Mutational analysis of a minibinder against a Corynebacterium HEPN domain

The target is a SAV-6107-like HEPN domain-containing protein from Corynebacterium, of which the sequence shown may be a single domain.

Target sequence: MNAVVSATTGVQRVGRSGELLASAEALLREAALMLERKDSAVGLEYAYRAALRVAGAWVAQTPVARRVRKPRSMWEQLRLTGAAGVGWAEQFHEIAQLRSRVSMGLSVELKVEEVEELMAKVREFAVAVQYGESLAA

Starting minibinder, 70 residues: PESLRERARKILIKLLRKFDRFLRRLRSLEESGDDGDGEEEREALEVEFNRFRFAFRMFAETLESLLRRA

Here is the predicted structure of the unmutated complex.
């Protein structure tokens, strides 16, 4: 089966949502590299940016992406997509607050495990987007 | 709240169900022979395979994180 998918064929038909998921995957890879170097703050930043890309990918599959007027916050756009979007936005709420404090230099001890848990959550979200699950509220 | 391990198990079960459906569709395509409707189904299966590949890759990364924490 996989043998029928060539590299040339495999690069076609990537929509806007797929481009955002690919970007999120790259950002997650950068986060993992930062964690290997014990730079959890930069790792968190990469993981958070990946989460925003996945949220964008989710929104891109819905009418919310085509609205003339929509919130500037990606999390609020995500909430507008329905109950599943609200659930995902809620799961990232605490991390957004943590990221804000870390970025302002209000350092709390940021453990590698916390960033790894965020990254796993982002991966789960990316899979949900990939299958289009729960987009119909 | 649900632990990460418990959540990962649920994700894996969902992925396995999707893969099983894919395999059944592939078998049906192979058994139906070479008619024109088969080409559309083959193209759809290629798309679904690529989605599964991405999902499995994401899941594998999470498993590596969990193993490191153990």
């Amino acid at each position: 089966m996989n043998a029928v998918v060539s590299a040339t064929t495999g690069v076609q038909r990537v929509g806007r949502s797929g481009e955002l998921l690919a970007s999120a995957e790259a950002l997650l890879r950068e986060a993992a590299l930062m964690l290997e170097r014990k730079d959890s703050a930069v790792g968190l930043e990469y993981a958070y940016r990946a989460a925003l890309r996945v949220a964008g990918a989710w929104v891109a599959q819905t009418p919310v992406a085509r609205r003339v007027r929509k919130p500037r916050s990606m999390w609020e756009q995500l909430r507008l997509t329905g109950a599943a979007g609200v659930g995902w936005a809620e799961q990232f709420h605490e991390i957004a607050q943590l990221r804000s404090r870390v970025s302002m230099g209000l350092s709390v001890e940021l453990k590698v495990e916390e960033v790894e848990e965020l990254m796993a959550k982002v991966r789960e979200f990316a899979v949900a987007v990939q299958y289009g699950e729960s987009l119909a509220a | 709240p649900e632990s990460l391990r418990e959540r990962a198990r649920k994700i894996l079960i969902k992925l396995l169900r999707k893969f099983d459906r894919f395999l059944r569709r592939l078998r049906s395509l192979e058994e139906s022979g070479d008619d024109g409707d088969g080409e559309e189904e083959r193209e759809a299966l290629e798309v679904e395979f690529n989605r599964f590949r991405f999902a499995f890759r994401m899941f594998a990364e999470t498993l590596e994180s969990l193993l490191r924490r153990a």

The site is largely helical. It includes the target's Leu21 and Glu25, the helix bearing Arg123, Glu124, Val127 and Tyr131, and the loop beyond, and the binder meets it with two helices. All structures and binding outcomes here come from computation, and none has been measured. Each candidate carries mutations in the binder and is compared with the incumbent, the best design so far.

1. Bearing Glu48 to Arg and Phe54 to Tyr, the binder is predicted to bind far less strongly. In the starting design, Glu48 only grazes the target's Tyr131, whereas Phe54 rests against its Leu21, Ala126 and Gln130. The candidate has no reliable pose. An added hydroxyl may suit this partly nonpolar patch poorly, but the effects of the two mutations cannot be separated.

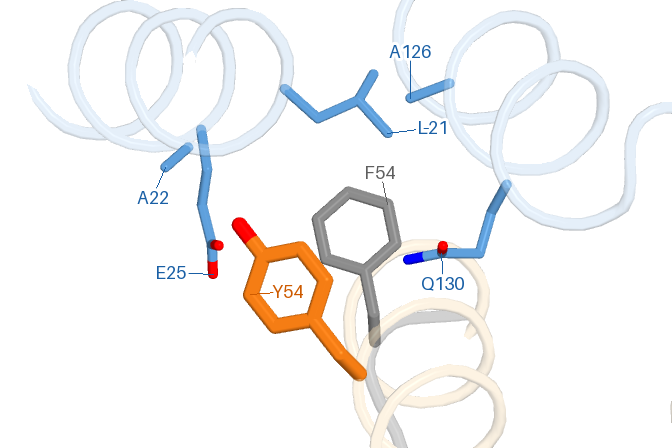
Phe54 to Tyr, overlaid on the incumbent's pose near target Leu21, Ala126 and Gln130, with the old side chain gray, the new one orange and target residues blue. Only one of the repeated predictions is pictured each time, with dashes for its possible hydrogen bonds; the text goes by what most predictions agree on, which may be fewer bonds.

2. The candidate combining Phe49 to Tyr with Phe54 to Arg is modelled as a much worse binder than the incumbent. Phe49 has no stable contact to lose, so suspicion falls on position 54, where a charged side chain replaces the ring lying against the target's Leu21 and Ala126. No dependable complex emerges to confirm this.

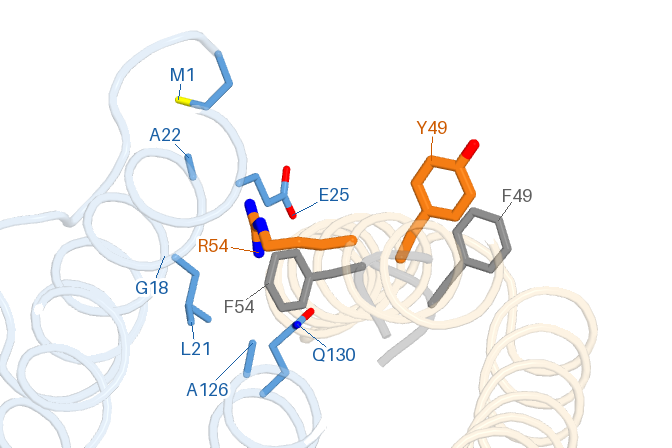
Phe54 to Arg and Phe49 to Tyr, with target Leu21, Glu25, Ala126 and Gln130.

3. The Lys18 to Glu mutation greatly reduces predicted affinity. Lys18, in the binder's first helix, lies against the target's Tyr131 and forms a salt bridge with its Glu133. Reversing the charge would set one carboxylate beside another, a plausible reason why the candidate finds no secure placement.

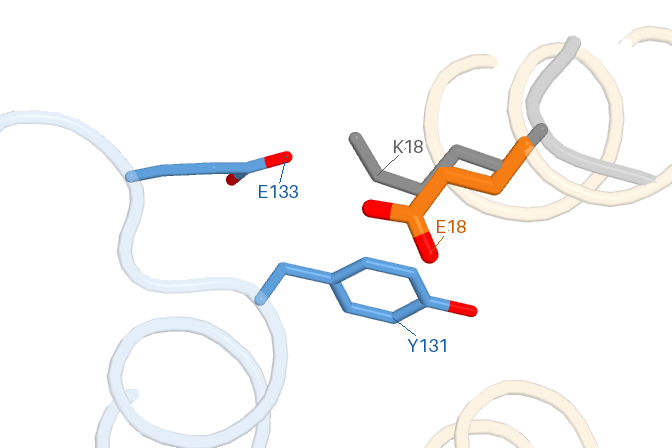
Lys18 to Glu, overlaid on the incumbent's pose beside target Tyr131 and Glu133.

4. With Phe49 to Lys and Ser65 to Trp, the binder is expected to bind more avidly, and it becomes the incumbent. Position 49 makes no lasting contact in either form. Ser65 merely brushes the target's Glu116 and Arg123, whereas Trp65 covers Glu116, Glu117 and Ala120 and hydrogen-bonds to Glu116. The pose shifts, bringing the binder's Leu15 and Phe52 against target Tyr131 and its Lys18 against Leu135, while its Leu4 leaves Ala120 and its Arg69 loses a salt bridge to Glu117. The indole, both a broad surface and a hydrogen-bond donor, is the likelier source of the gain, although it is not tested alone.

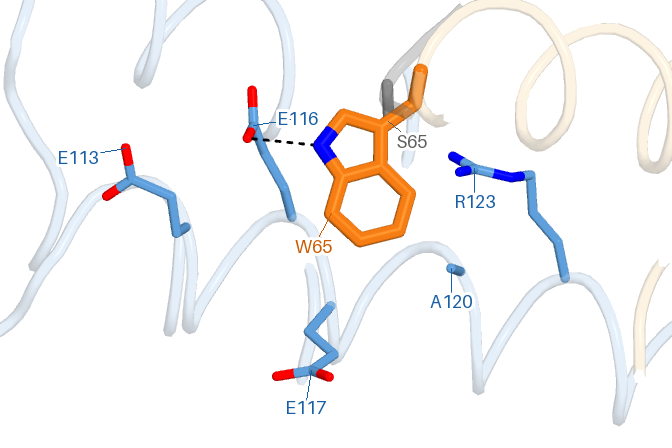
Ser65 to Trp, with target Glu116, Glu117, Ala120 and Arg123.

5. Bearing Met58 to Asp, the binder is computed to bind far more weakly and has no credible pose. Met58, in the second helix, sits among the target's Glu25, Arg123 and Val127. Aspartate is shorter, costly to bury and of the same charge as Glu25, so it probably cannot fill this space.

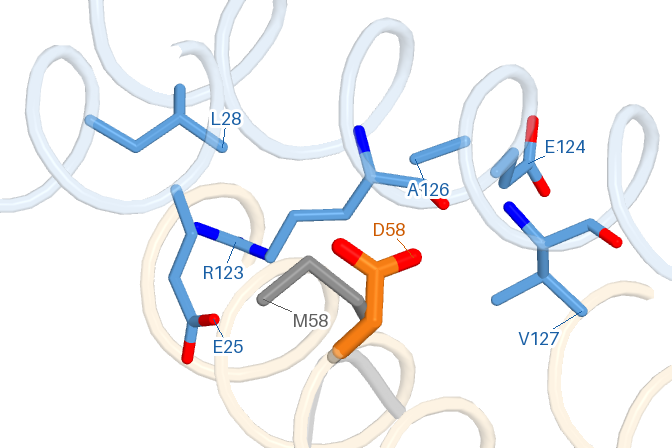
Met58 to Asp, overlaid on the incumbent's pose near target Glu25, Arg123 and Val127.

6. The Met58 to Gln candidate is also predicted to be a much poorer binder than the incumbent. Glutamine is neutral and close to methionine in length, yet the complex again cannot be placed reliably. Charge and reach alone therefore seem insufficient explanations, and the contact with the target's Val127 and its neighbours appears to need a nonpolar side chain.

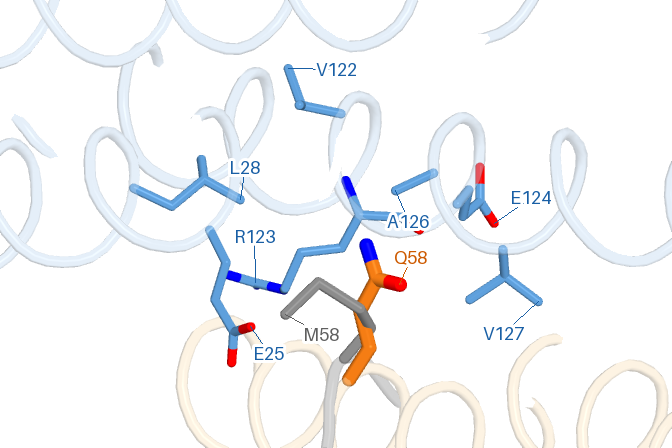
Met58 to Gln, overlaid on the incumbent's pose near target Glu25, Arg123 and Val127.

7. The Ala55 to Leu mutation sharply lowers modelled affinity. The methyl group of Ala55 lies directly against the target's Val127, and with leucine no convincing pose remains. Since both residues are nonpolar, the likely difficulty is bulk at a point where the helices approach closely.

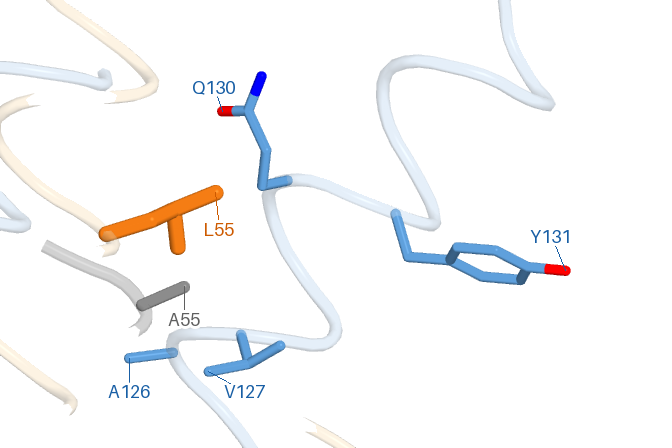
Ala55 to Leu, with target Ala126, Val127, Gln130 and Tyr131.

8. With Thr62 to Asp, the binder is expected to bind much less avidly. Thr62 hydrogen-bonds to the target's Arg123, and although aspartate might in principle pair with that arginine, the candidate has no trustworthy pose. Repulsion from the target's nearby Glu124 is one possibility, but the contacts do not settle the cause.

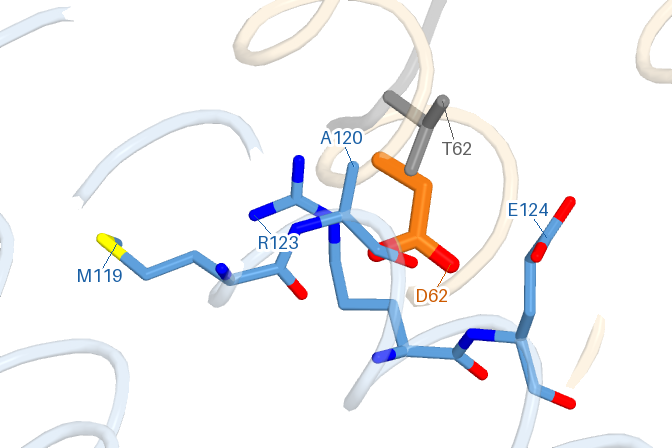
Thr62 to Asp, overlaid on the incumbent's pose near target Ala120, Arg123 and Glu124.

9. Bearing Lys14 to Ile, the binder holds the target with about the same predicted strength, and the incumbent stays. Lys14 touches the target's Leu135 and hydrogen-bonds to the backbone of Ala137. Isoleucine gives up that bond and lies against Ser134 and Leu135, while the binder's Lys18 loses contact with Leu135. This terminal loop seems to accept either polar or nonpolar contact here.

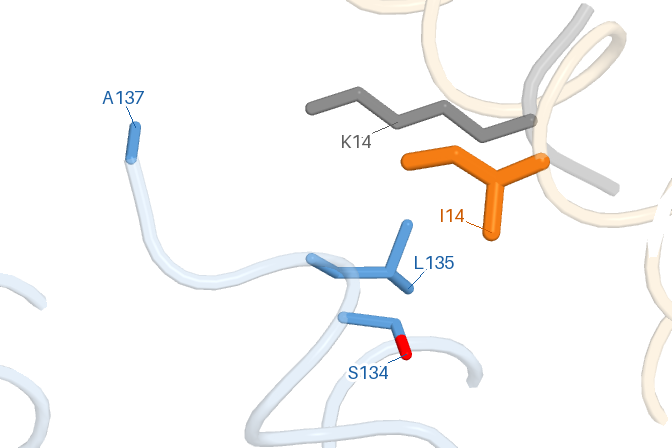
Lys14 to Ile, with target Ser134, Leu135 and Ala137.

10. The candidate pairing Phe54 to Asp with Glu61 to Gln is computed to be a far worse binder than the incumbent, without a well-defined pose. Phe54 now spans the target's Leu21, Glu25, Ala126 and Gln130, and Glu61 lies along its Arg123. Either mutation could contribute, since one trades a large ring for an acid beside Glu25 and the other removes a negative charge beside arginine.

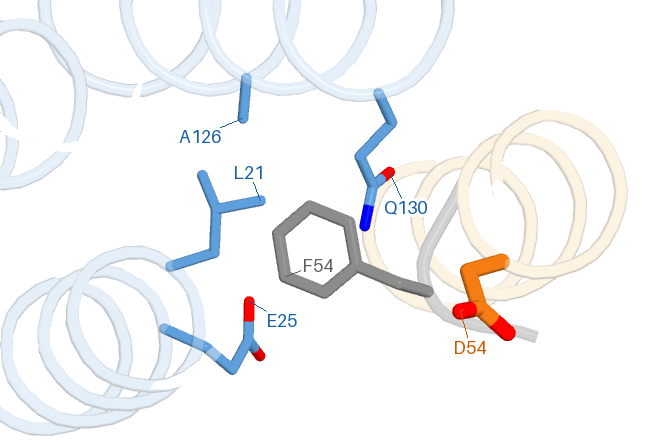
Phe54 to Asp, with target Leu21, Glu25, Ala126 and Gln130.

11. The Ile11 to Gln mutation enhances predicted affinity and is carried forward. Isoleucine simply rests on the target's Glu124. Glutamine keeps that contact, reaches Val127 and hydrogen-bonds to the Glu124 backbone, while its own backbone bonds to Tyr131. The binder's Lys14 loses its contact with Leu135. An amide probably suits this site because it can satisfy polar groups that a hydrocarbon only covers.

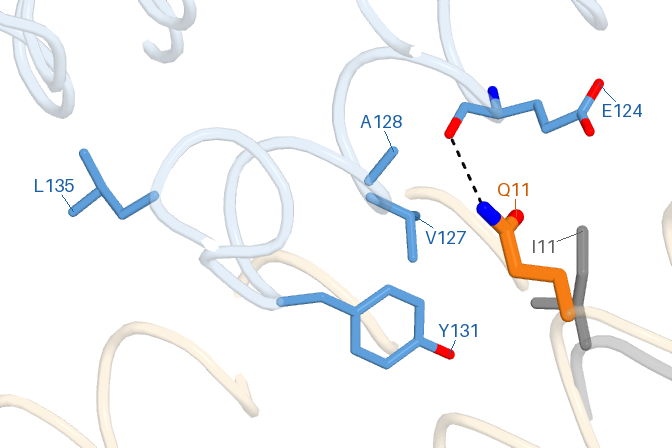
Ile11 to Gln, with target Glu124, Val127 and Tyr131.

12. With Gln11 to Asn, the binder is expected to bind about as before, so glutamine is retained. The shorter amide still hydrogen-bonds to the target's Glu124 but, in a shifted pose, touches Leu135 instead of Val127. The binder's Lys14 regains Leu135, and its Met58 loses a contact with Ala126. Hydrogen bonding to Glu124 thus appears more important than exact length.

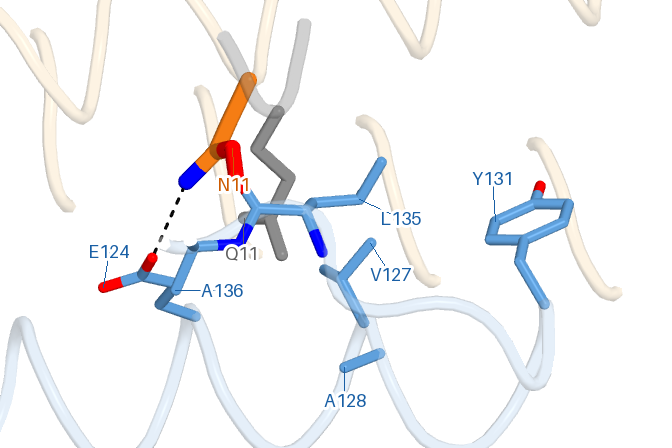
Gln11 to Asn, with target Glu124, Val127 and Leu135.

13. Bearing Glu40 to Tyr and Arg57 to Leu, the binder is modelled as binding far less strongly, and its placement becomes uncertain. Glu40 has no consistent contact with the target, whereas Arg57 forms a salt bridge with the target's Glu25 that leucine cannot make. Losing that pair is the more obvious explanation, although a role for the tyrosine is not excluded.

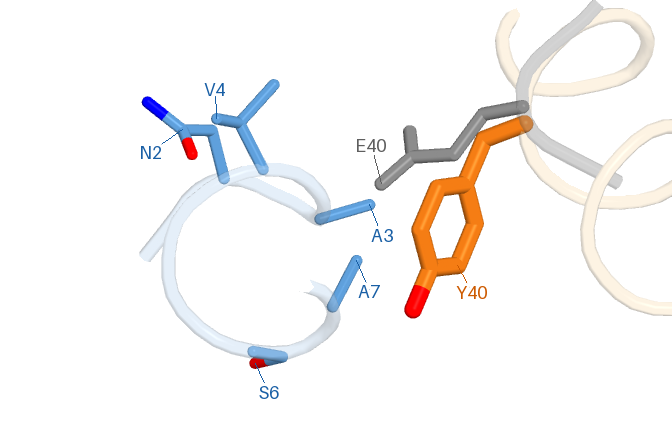
Glu40 to Tyr, overlaid on the incumbent's pose near target Asn2, Val4 and Ala7.

14. The Phe52 to Leu candidate is predicted to be a better binder than the incumbent and replaces it. Phe52 by now has no persistent target contact, and leucine only skims the target's Tyr131. The differences lie elsewhere: the binder's Arg7 gains a hydrogen bond to target Gln91, its Glu48 gains one to Tyr131, and its Lys18 a salt bridge to Glu133. Its Leu15 and Met58 lose contact with Tyr131 and Ala126, respectively. The benefit is probably indirect, with the smaller side chain letting its neighbours settle differently.

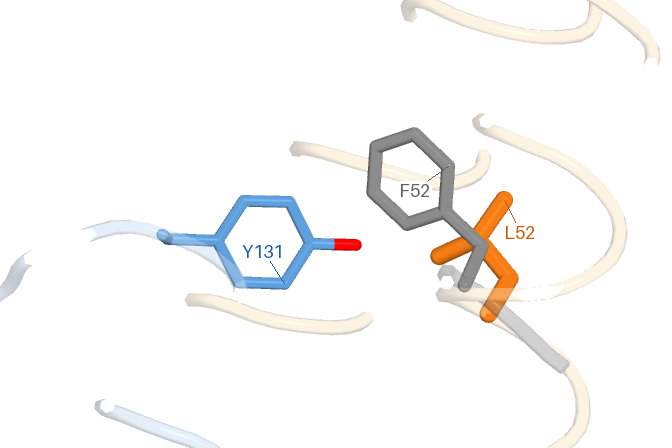
Phe52 to Leu, with target Tyr131.

15. Together, Leu4 to His and Met58 to Gln severely reduce computed affinity and leave no reliable pose. Leu4 lies against the target's Glu117, and Met58 against its Glu25, Arg123 and Val127. Because Gln58 alone was very damaging in an earlier background, it could account for the whole result, and little can be inferred about histidine.

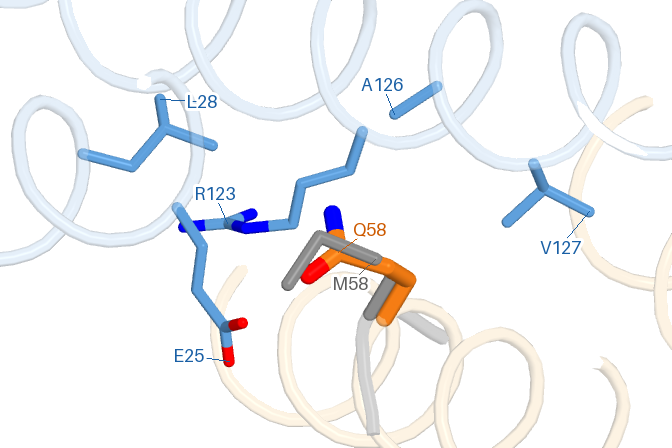
Met58 to Gln, overlaid on the incumbent's pose near target Glu25, Arg123 and Val127.

16. With Lys18 to Ile and Phe54 to Asn, the binder is expected to bind far less avidly. Ile18 keeps contact with the target's Tyr131 but cannot pair with Glu133, and Asn54 abandons Leu21, Glu25 and Ala126, only just reaching Gln130. The binder's Lys14 takes up a salt bridge to Glu133 and its Leu15 meets Tyr131, but its Glu48 and Arg51 no longer lie against that ring, and Arg51 loses its backbone bond to Gln130. Both mutations plausibly contribute.

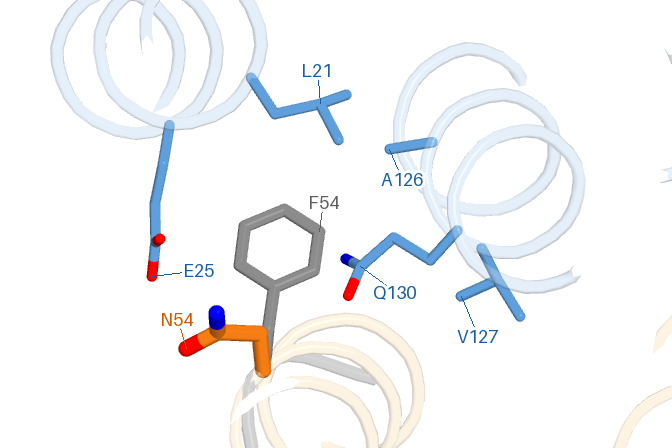
Phe54 to Asn, with target Leu21, Glu25, Ala126 and Gln130.

17. Bearing Lys18 to Phe, the binder is predicted to bind less strongly. Phenylalanine still touches the target's Tyr131, now joined by the binder's Leu15, but the Glu133 salt bridge disappears. So do the binder's hydrogen bonds from Arg7 to Gln91 and from the Arg51 backbone to Gln130, and the packing of its Glu48 on Tyr131. Taken with the other mutations here, this suggests that packing cannot replace the positive charge.

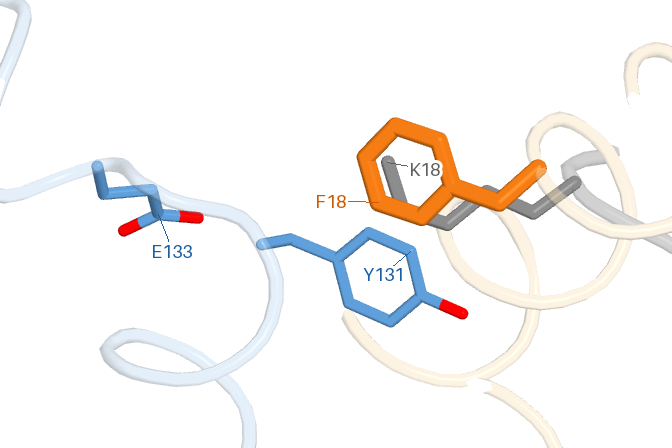
Lys18 to Phe, with target Tyr131 and Glu133.

18. The Ala55 to Asn candidate is modelled as a worse binder than the incumbent. Asparagine still meets the target's Val127, and the binder's Leu4 regains Ala120, but its Arg7 and Arg51 lose their hydrogen bonds to Gln91 and Gln130. As with leucine, though less severely, a larger side chain seems to disturb the close fit.

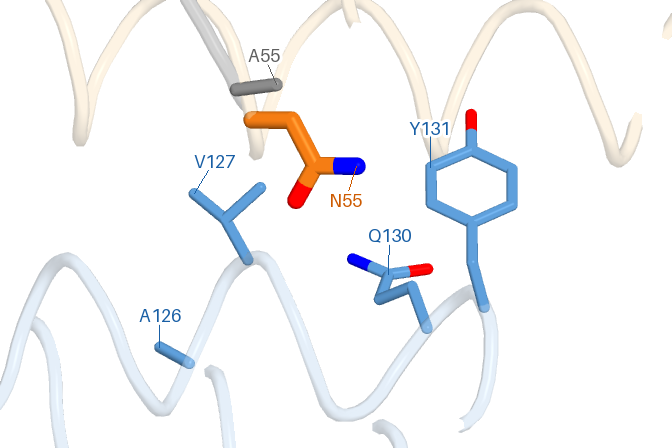
Ala55 to Asn, with target Val127, Gln130 and Tyr131.

The best design overall is candidate 14, which carries Ile11 to Gln, Phe49 to Lys, Phe52 to Leu and Ser65 to Trp. It is predicted to bind far better than the starting design, and its interface is modelled with confidence.

Final sequence: PESLRERARKQLIKLLRKFDRFLRRLRSLEESGDDGDGEEEREALEVEKNRLRFAFRMFAETLEWLLRRA

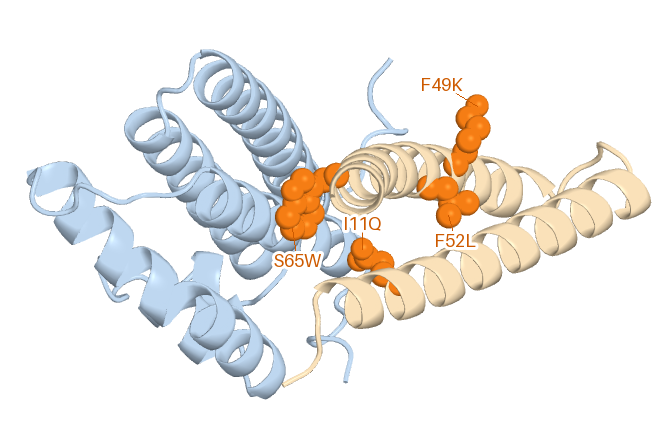
The final complex, with the target pale blue, the binder pale orange and the side chains that differ from the start as orange spheres.

The predictions favor a closely fitted nonpolar centre on the binder's second helix: Met58 and a small Ala55 against the target's Val127, and Phe54 over its Leu21 and Ala126, although Phe54 was only ever changed alongside another residue. Around this centre they favor polar partners, namely Lys18 for target Glu133, an amide at position 11 for Glu124, Thr62 for Arg123 and, less certainly, Arg57 for Glu25. Tryptophan at position 65 appears to extend the interface usefully over the target's Glu116 to Ala120, leucine is preferred to phenylalanine at 52, and position 14 accepts lysine or isoleucine. The changes to avoid, on these predictions, are added bulk at 55, polar or charged residues at 58 and probably 54, aspartate at 62, and loss of the positive charge at 18.